The target was a ParD family antitoxin from a type II toxin-antitoxin system of a Chloroflexia bacterium, possibly a single domain of the full protein. Its site spanned two helical stretches rich in isoleucine and charged residues, the loop joining them, and part of the tail.

Target sequence: MVIHVPADIEASIRERVESGDYSDTTEVMRIALRLLDARERRIEEIRASIAKGIAEIERGEGIELTPELMDEIEREVEERVRLGEMPKPDVCP

Starting binder, a 66-residue minibinder with three helices: SEALEEALDEALERFFEAIEGASPEEQKEAVLDMFREMAEILKNAGLADDAATVIQRFLDGYFGDS

The two are predicted to dock like this:
Amino acid sequence: MVIHVPADIEASIRERVESGDYSDTTEVMRIALRLLDARERRIEEIRASIAKGIAEIERGEGIELTPELMDEIEREVEERVRLGEMPKPDVCP
Amino acid sequence: SEALEEALDEALERFFEAIEGASPEEQKEAVLDMFREMAEILKNAGLADDAATVIQRFLDGYFGDS
Repeated sequence: MVIHVPADIEASIRERVESGDYSDTTEVMRIALRLLDARERRIEEIRASIAKGIAEIERGEGIELTPELMDEIEREVEERVRLGEMPKPDVCP
Repeated sequence: SEALEEALDEALERFFEAIEGASPEEQKEAVLDMFREMAEILKNAGLADDAATVIQRFLDGYFGDS
């Protein structure tokens, strides 16, 4: 199957092969699709976690957002960023 | 709850656009903006008192701690 792409996308793929970072256009496309799959999977994981929280609220298990709790959550985020913690990879083995 | 789910999904889409290529500081700011956006969405749905649960679950998903 031959896939036709707009000229700007074609040029971007060609530049990556010509830079020597990738062996051919197929490798560029395969890696790009793998990254797209990983991004989509990560979005789905977060969406599912949010849906779990909504279900908990609907069961009456919600937690009040107090100023103290919000401060604690913000401090936790700041600490993880300071420690260089990256989000887990979207792809699992 | 369909409108709630759509609003949260749209906010999540915007969040992912904000963190693409972002520095760690920009990612932190995007996370905090997402908190505020989720709180506003839940307030508009009459669920402001329960916002911590959804915010915590977003964090669990983002950091992979669940």

All structures and outcomes below came from a structure prediction model, and none was tested experimentally. Each candidate carried one or more swaps in the binder and was compared with the parent, the best design up to that point.

The first candidate combined L8K, L12S and D65N. In helix 1, L8 had rested on target I54 and L12 on target I46 and R47, while D65, near the C-terminus, had formed a salt bridge with target R80. By the model, this candidate was far less likely to bind. No reliable complex emerged. Making two hydrophobic contacts polar and neutralizing a salt bridge could each have contributed.

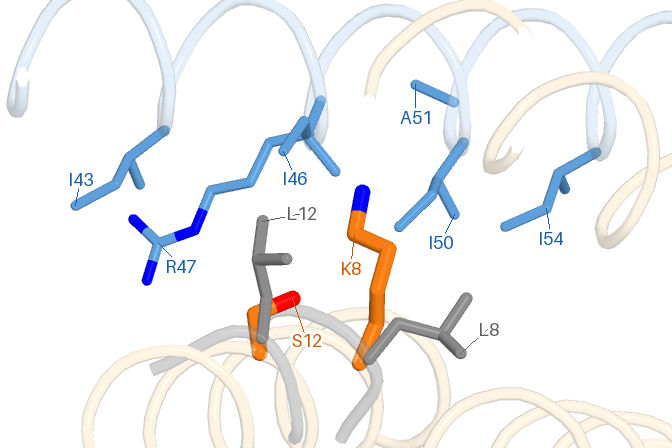
L8K and L12S near target I46, R47, I50 and I54, with old side chains gray, new ones orange and target residues blue, as in all close-ups. Each close-up shows one of several predicted models, with close polar atoms joined by dashes; the discussion ignores those that don't recur across predictions.

F16R, D50I and G61R were tried together. F16 had packed against target R42, I43 and I46, loop residue D50 had touched target I57 and G62, and G61 had grazed target I46 and S49. Binding was predicted to weaken sharply, and the model could not place the binder confidently. Two added arginines may have suited this hydrophobic, arginine-bordered patch poorly.

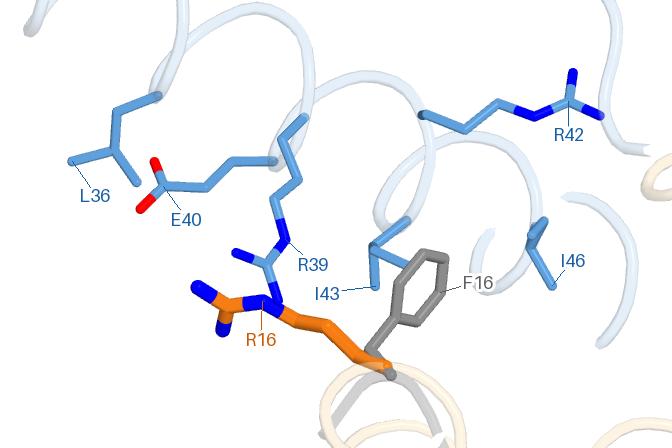
F16R near target R39, R42, I43 and I46.

D9Y and A52W replaced a salt bridge to target R47 and a small helix 3 contact with target I63 and L65. Expected affinity was essentially unchanged, and the parent was retained. Y9 lay against target R47 and I50, while W52 extended to target L69 and I73 and made a backbone hydrogen bond with target I63. Binder I55 and F58 each lost a contact, perhaps offsetting the gains.

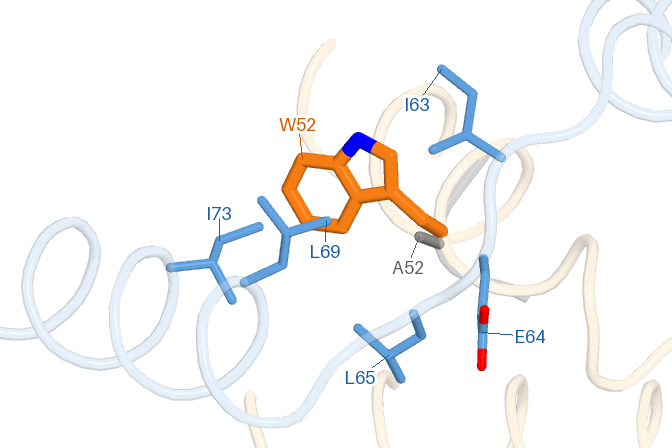
A52W beside target I63, L65, L69 and I73.

Next came L12M, A52Y and F63D, at positions that had touched target I46 and R47, I63 and L65, and V77 and R80, respectively. The set was predicted to destabilize the complex. M12 shifted toward target I50, Y52 made the same contacts as W52, and D63 paired with target R80 but left V77. Since a large ring at 52 had been tolerated, the other two swaps were the likelier causes.

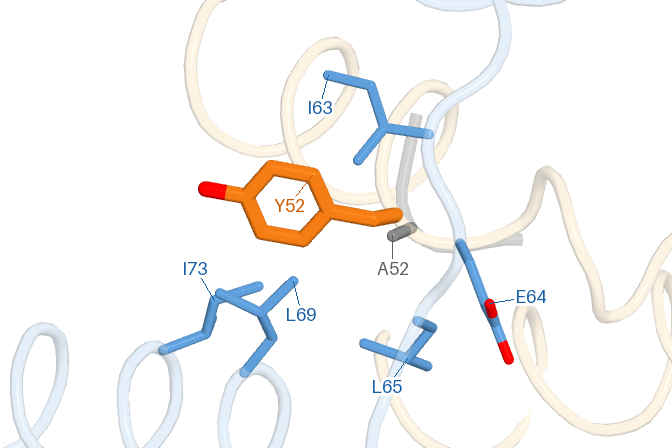
A52Y beside target I63, L65, L69 and I73.

I55V and F58M altered helix 3, where I55 had contacted target I73 and F58 had covered target I46 and I50. The pair was expected to reduce affinity greatly. No dependable pose remained. Both replacements were hydrophobic but smaller, suggesting that side-chain size and shape mattered here.

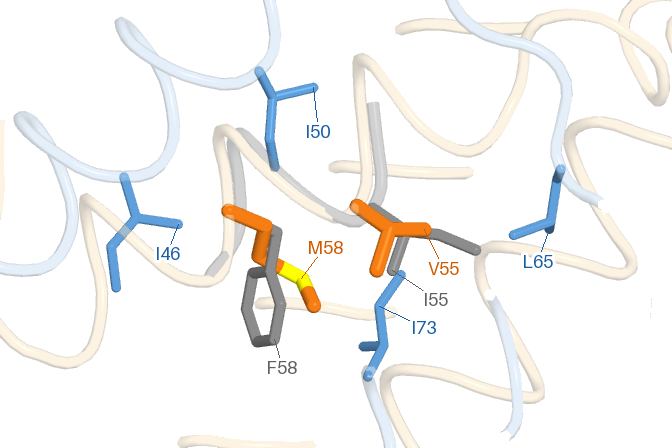
I55V and F58M near target I46, I50, L65 and I73.

A51R and L59I, also in helix 3, changed residues that had met target L65 and target I73 and V77, respectively. The model judged this candidate less likely to bind. Both new residues kept the same partners, so the contacts did not explain the result.

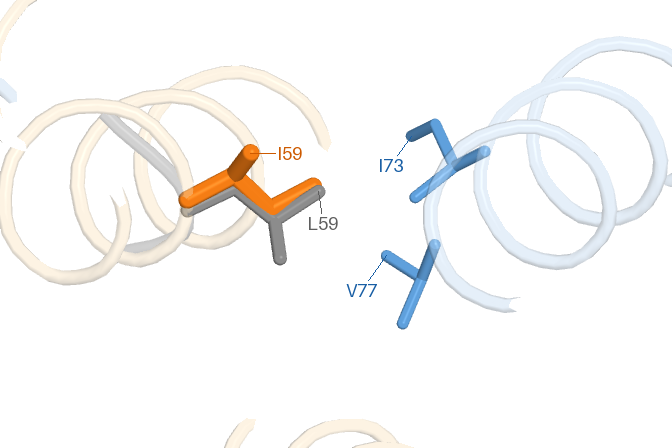
L59I beside target I73 and V77.

A51R was then paired with D9E, which lengthened the acid bridging to target R47. Binding was again predicted to weaken. The salt bridge and the contact with target L65 persisted, and binder L32 and V54 even gained contacts. The shared A51R was the natural suspect, possibly because a long, charged side chain fitted poorly beside a leucine.

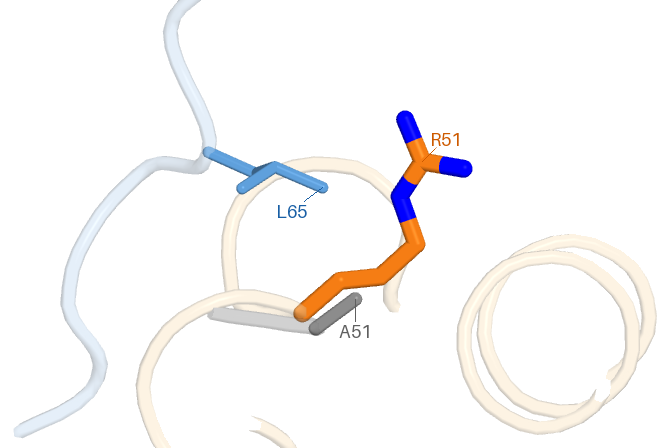
A51R beside target L65.

Another candidate joined D9E, at the target R47 salt bridge, with A48L, at a loop position that had made no consistent contact. These swaps were expected to enhance affinity, and the candidate became the parent. E9 kept the bridge, and L48 both packed against target L65 and formed a backbone hydrogen bond with it. Binder R36 also paired with target E74, while L12 moved from target I46 to I50. Anchoring of the loop was a plausible reason, although neither swap was tested alone.

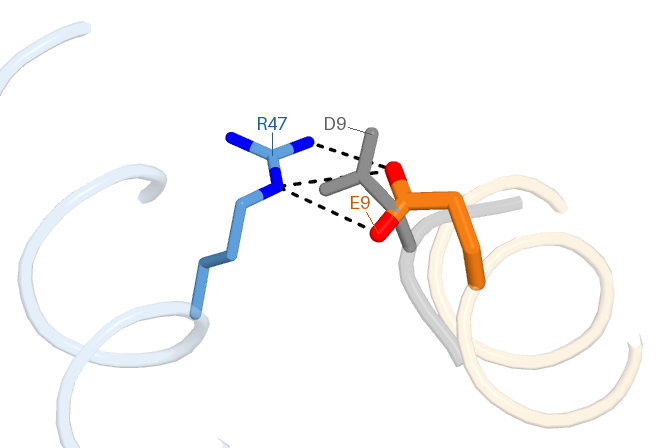
D9E beside target R47.

L8M and Q27M changed a helix 1 contact with target I54 and a helix 2 contact with target M86. A large destabilization of the complex was predicted. M27 still touched target M86, but M8 moved to target I50, and the salt bridges from binder E20 to target R39 and binder R36 to target E74 disappeared. The binder may have settled differently on the site.

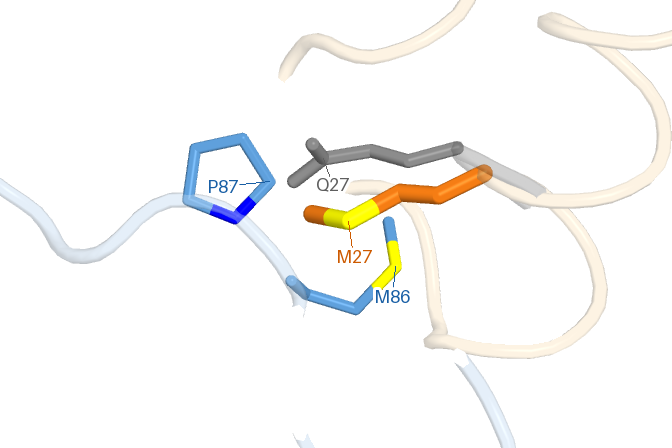
Q27M near target M86 and P87.

F16L, Q27S and D50P replaced residues that had contacted target I43 and I46, M86, and I57 and G62, respectively. By the model, binding became much less likely. L16 lost target I46 and S27 hardly reached target M86. P50 kept its partners, but nearby L48 lost both interactions with target L65. Smaller side chains and a proline-constrained loop could both have been costly.

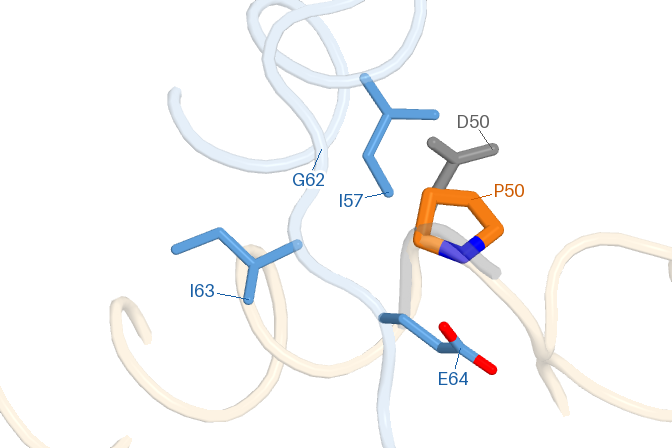
D50P near target I57, G62, I63 and E64.

L48M was tested alone, at the residue that packed against and hydrogen-bonded to target L65. Predicted binding stayed about level, so L48 was kept. M48 preserved both interactions, suggesting that either hydrophobic side chain could serve.

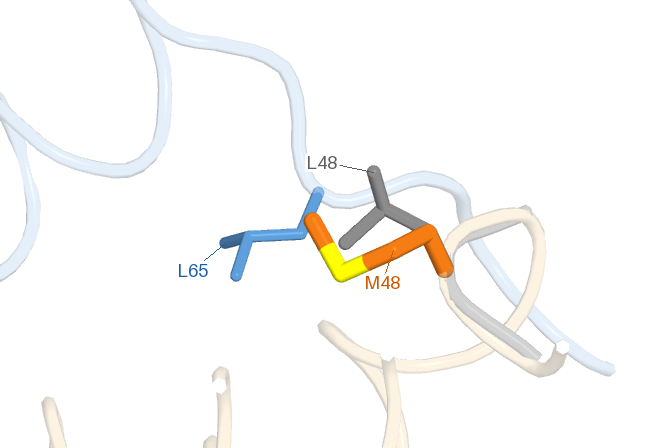
L48M beside target L65.

L12M and F15I both lay in helix 1, where L12 had touched target R47 and I50 and F15 had no lasting target contact. The pair was predicted to weaken binding severely. The model found no convincing arrangement of the chains. M12 had allowed a complex in an earlier background, so F15 may have supported the binder's own fold, though this remained untested.

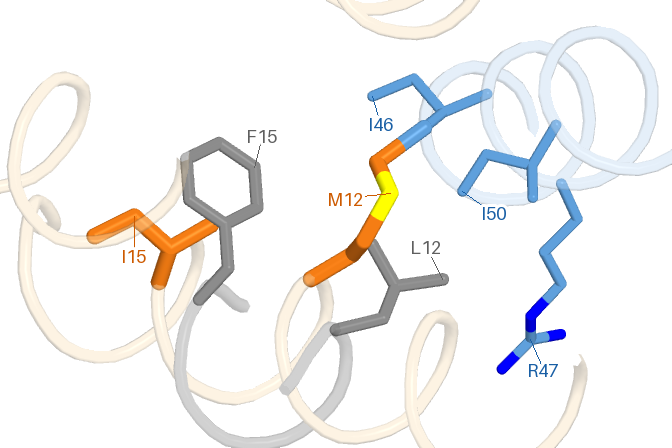
L12M and F15I near target I46, R47 and I50.

E9D, L32F and Y62Q were combined. E9 had bridged to target R47, L32 had contacted target E74 and V77, and Y62 had packed on target M86 and hydrogen-bonded through its backbone to target R42. Affinity was expected to fall. D9 kept the bridge and F32 added target E78, but Q62 only brushed its neighbors. Loss of the tyrosine ring may have mattered, as may the lost pairing of binder R36 with target E74 and hydrogen bond from binder L48 to target L65.

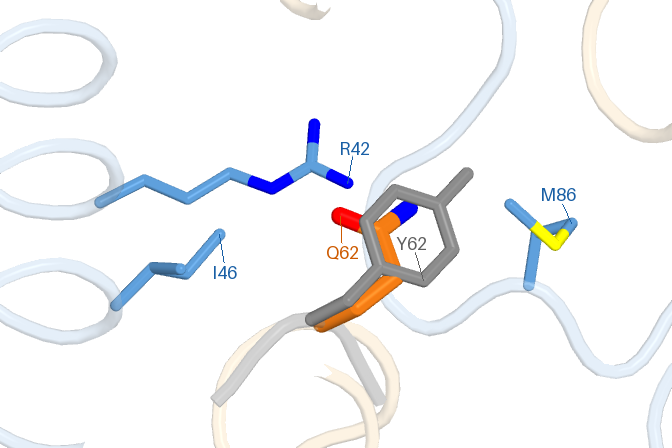
Y62Q near target R42, I46 and M86.

The single swap F35L replaced a helix 2 ring that had pressed against target L65, M70, I73 and E74. It was predicted to stabilize the complex and was carried forward. L35 touched the target only lightly, while binder I55 regained its packing on target I73. The phenylalanine may have been too bulky to let the neighboring helix seat closely.

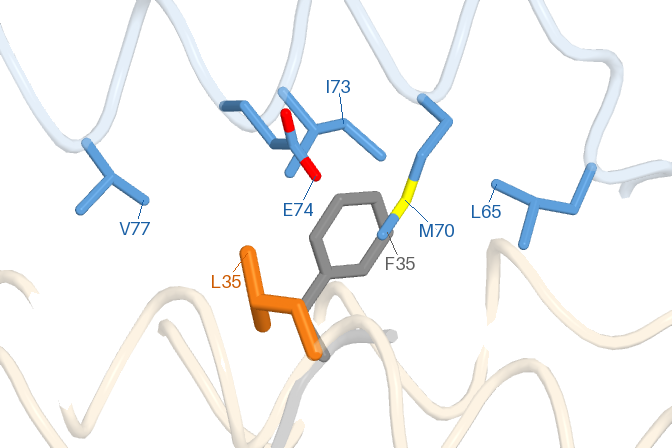
F35L near target L65, M70, I73, E74 and V77.

E20R, L35I and L42F followed. E20 had only skimmed target R39, L35 had made light contacts around target M70 and I73, and L42 had no regular target partner. Together they were predicted to strengthen binding, giving a new parent. I35 packed on target M70, F42 grazed target I54 and I57, and binder D49 gained a backbone hydrogen bond with target I63. R20 sat near the like-charged target R39, so improved packing seemed a better explanation than charge, but no swap could be credited individually.

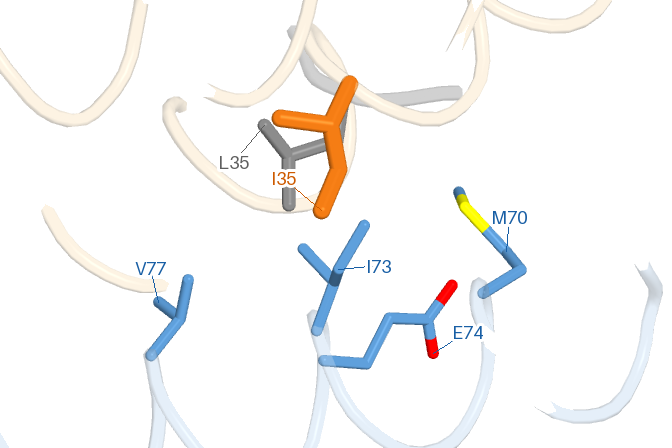
L35I near target M70, I73, E74 and V77.

D49A removed a loop acid that had sat close to target E64 while forming backbone hydrogen bonds with target I63 and E64. The change made little difference to expected affinity and was not kept. A49 retained only the bond to target E64. Relief of charge repulsion may have balanced the lost bond.

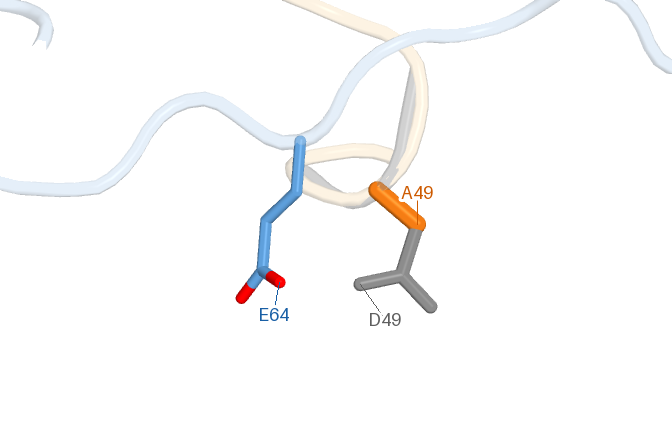
D49A beside target E64.

P24G, A51S and D65N changed a faint contact with target V81 and M86, the packing on target L65, and the salt bridge with target R80. The model rated the result less likely to bind, and the parent stood. G24 lost target M86, S51 exchanged its packing for a backbone hydrogen bond with target I63, and N65 made only a hydrogen bond to target R80. Each change gave up a hydrophobic or ionic contact, which may together have explained the decline.

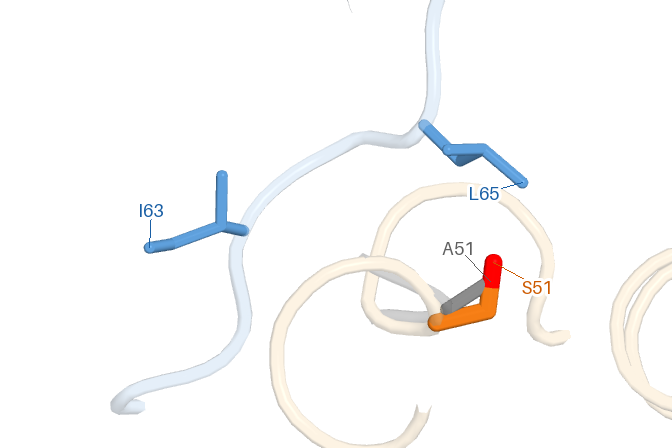
A51S near target I63 and L65.

The best design overall carried D9E, E20R, F35I, L42F and A48L relative to the start. Its interface was modelled with confidence, and it was predicted to be far more likely to bind than the starting binder.

Final sequence: SEALEEALEEALERFFEAIRGASPEEQKEAVLDMIREMAEIFKNAGLLDDAATVIQRFLDGYFGDS

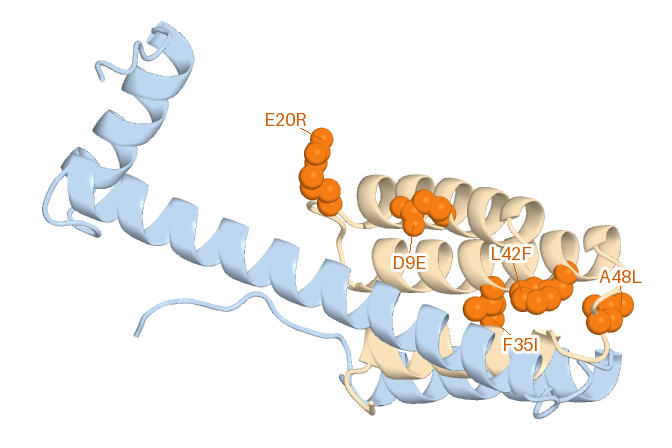
The final complex, with the target pale blue, the binder pale orange and side chains that differ from the start shown as orange spheres.

Overall, the predictions favored hydrophobic coverage of both target helices. Binder L12, F16, V54 and F58 covered the stripe formed by target I43, I46, I50, I54 and I57, while binder V31, L32, I35, I55 and L59 met target M70, I73 and V77. Position 35 did better with a medium aliphatic residue than with phenylalanine, the one gain traced to a single swap. The favored designs also held the target's I63 to L65 loop through backbone hydrogen bonds, with leucine or methionine at binder position 48 and alanine at 51. At the edges, they kept binder Y62 and F63 against the target's tail, acids at 9 and 65 facing target R47 and R80, and binder K28, R36 and R57 facing target E78, E74 and E56.

The predictions disfavored candidates with polar or smaller residues at binder positions 12, 16, 55, 58, 62 and 63, replacements at 8, 15, 27 or 50, or arginine or serine at 51. Because these swaps came in combinations, the warnings applied more firmly to the sets than to any one member. Extra contacts alone did not reliably raise predicted affinity.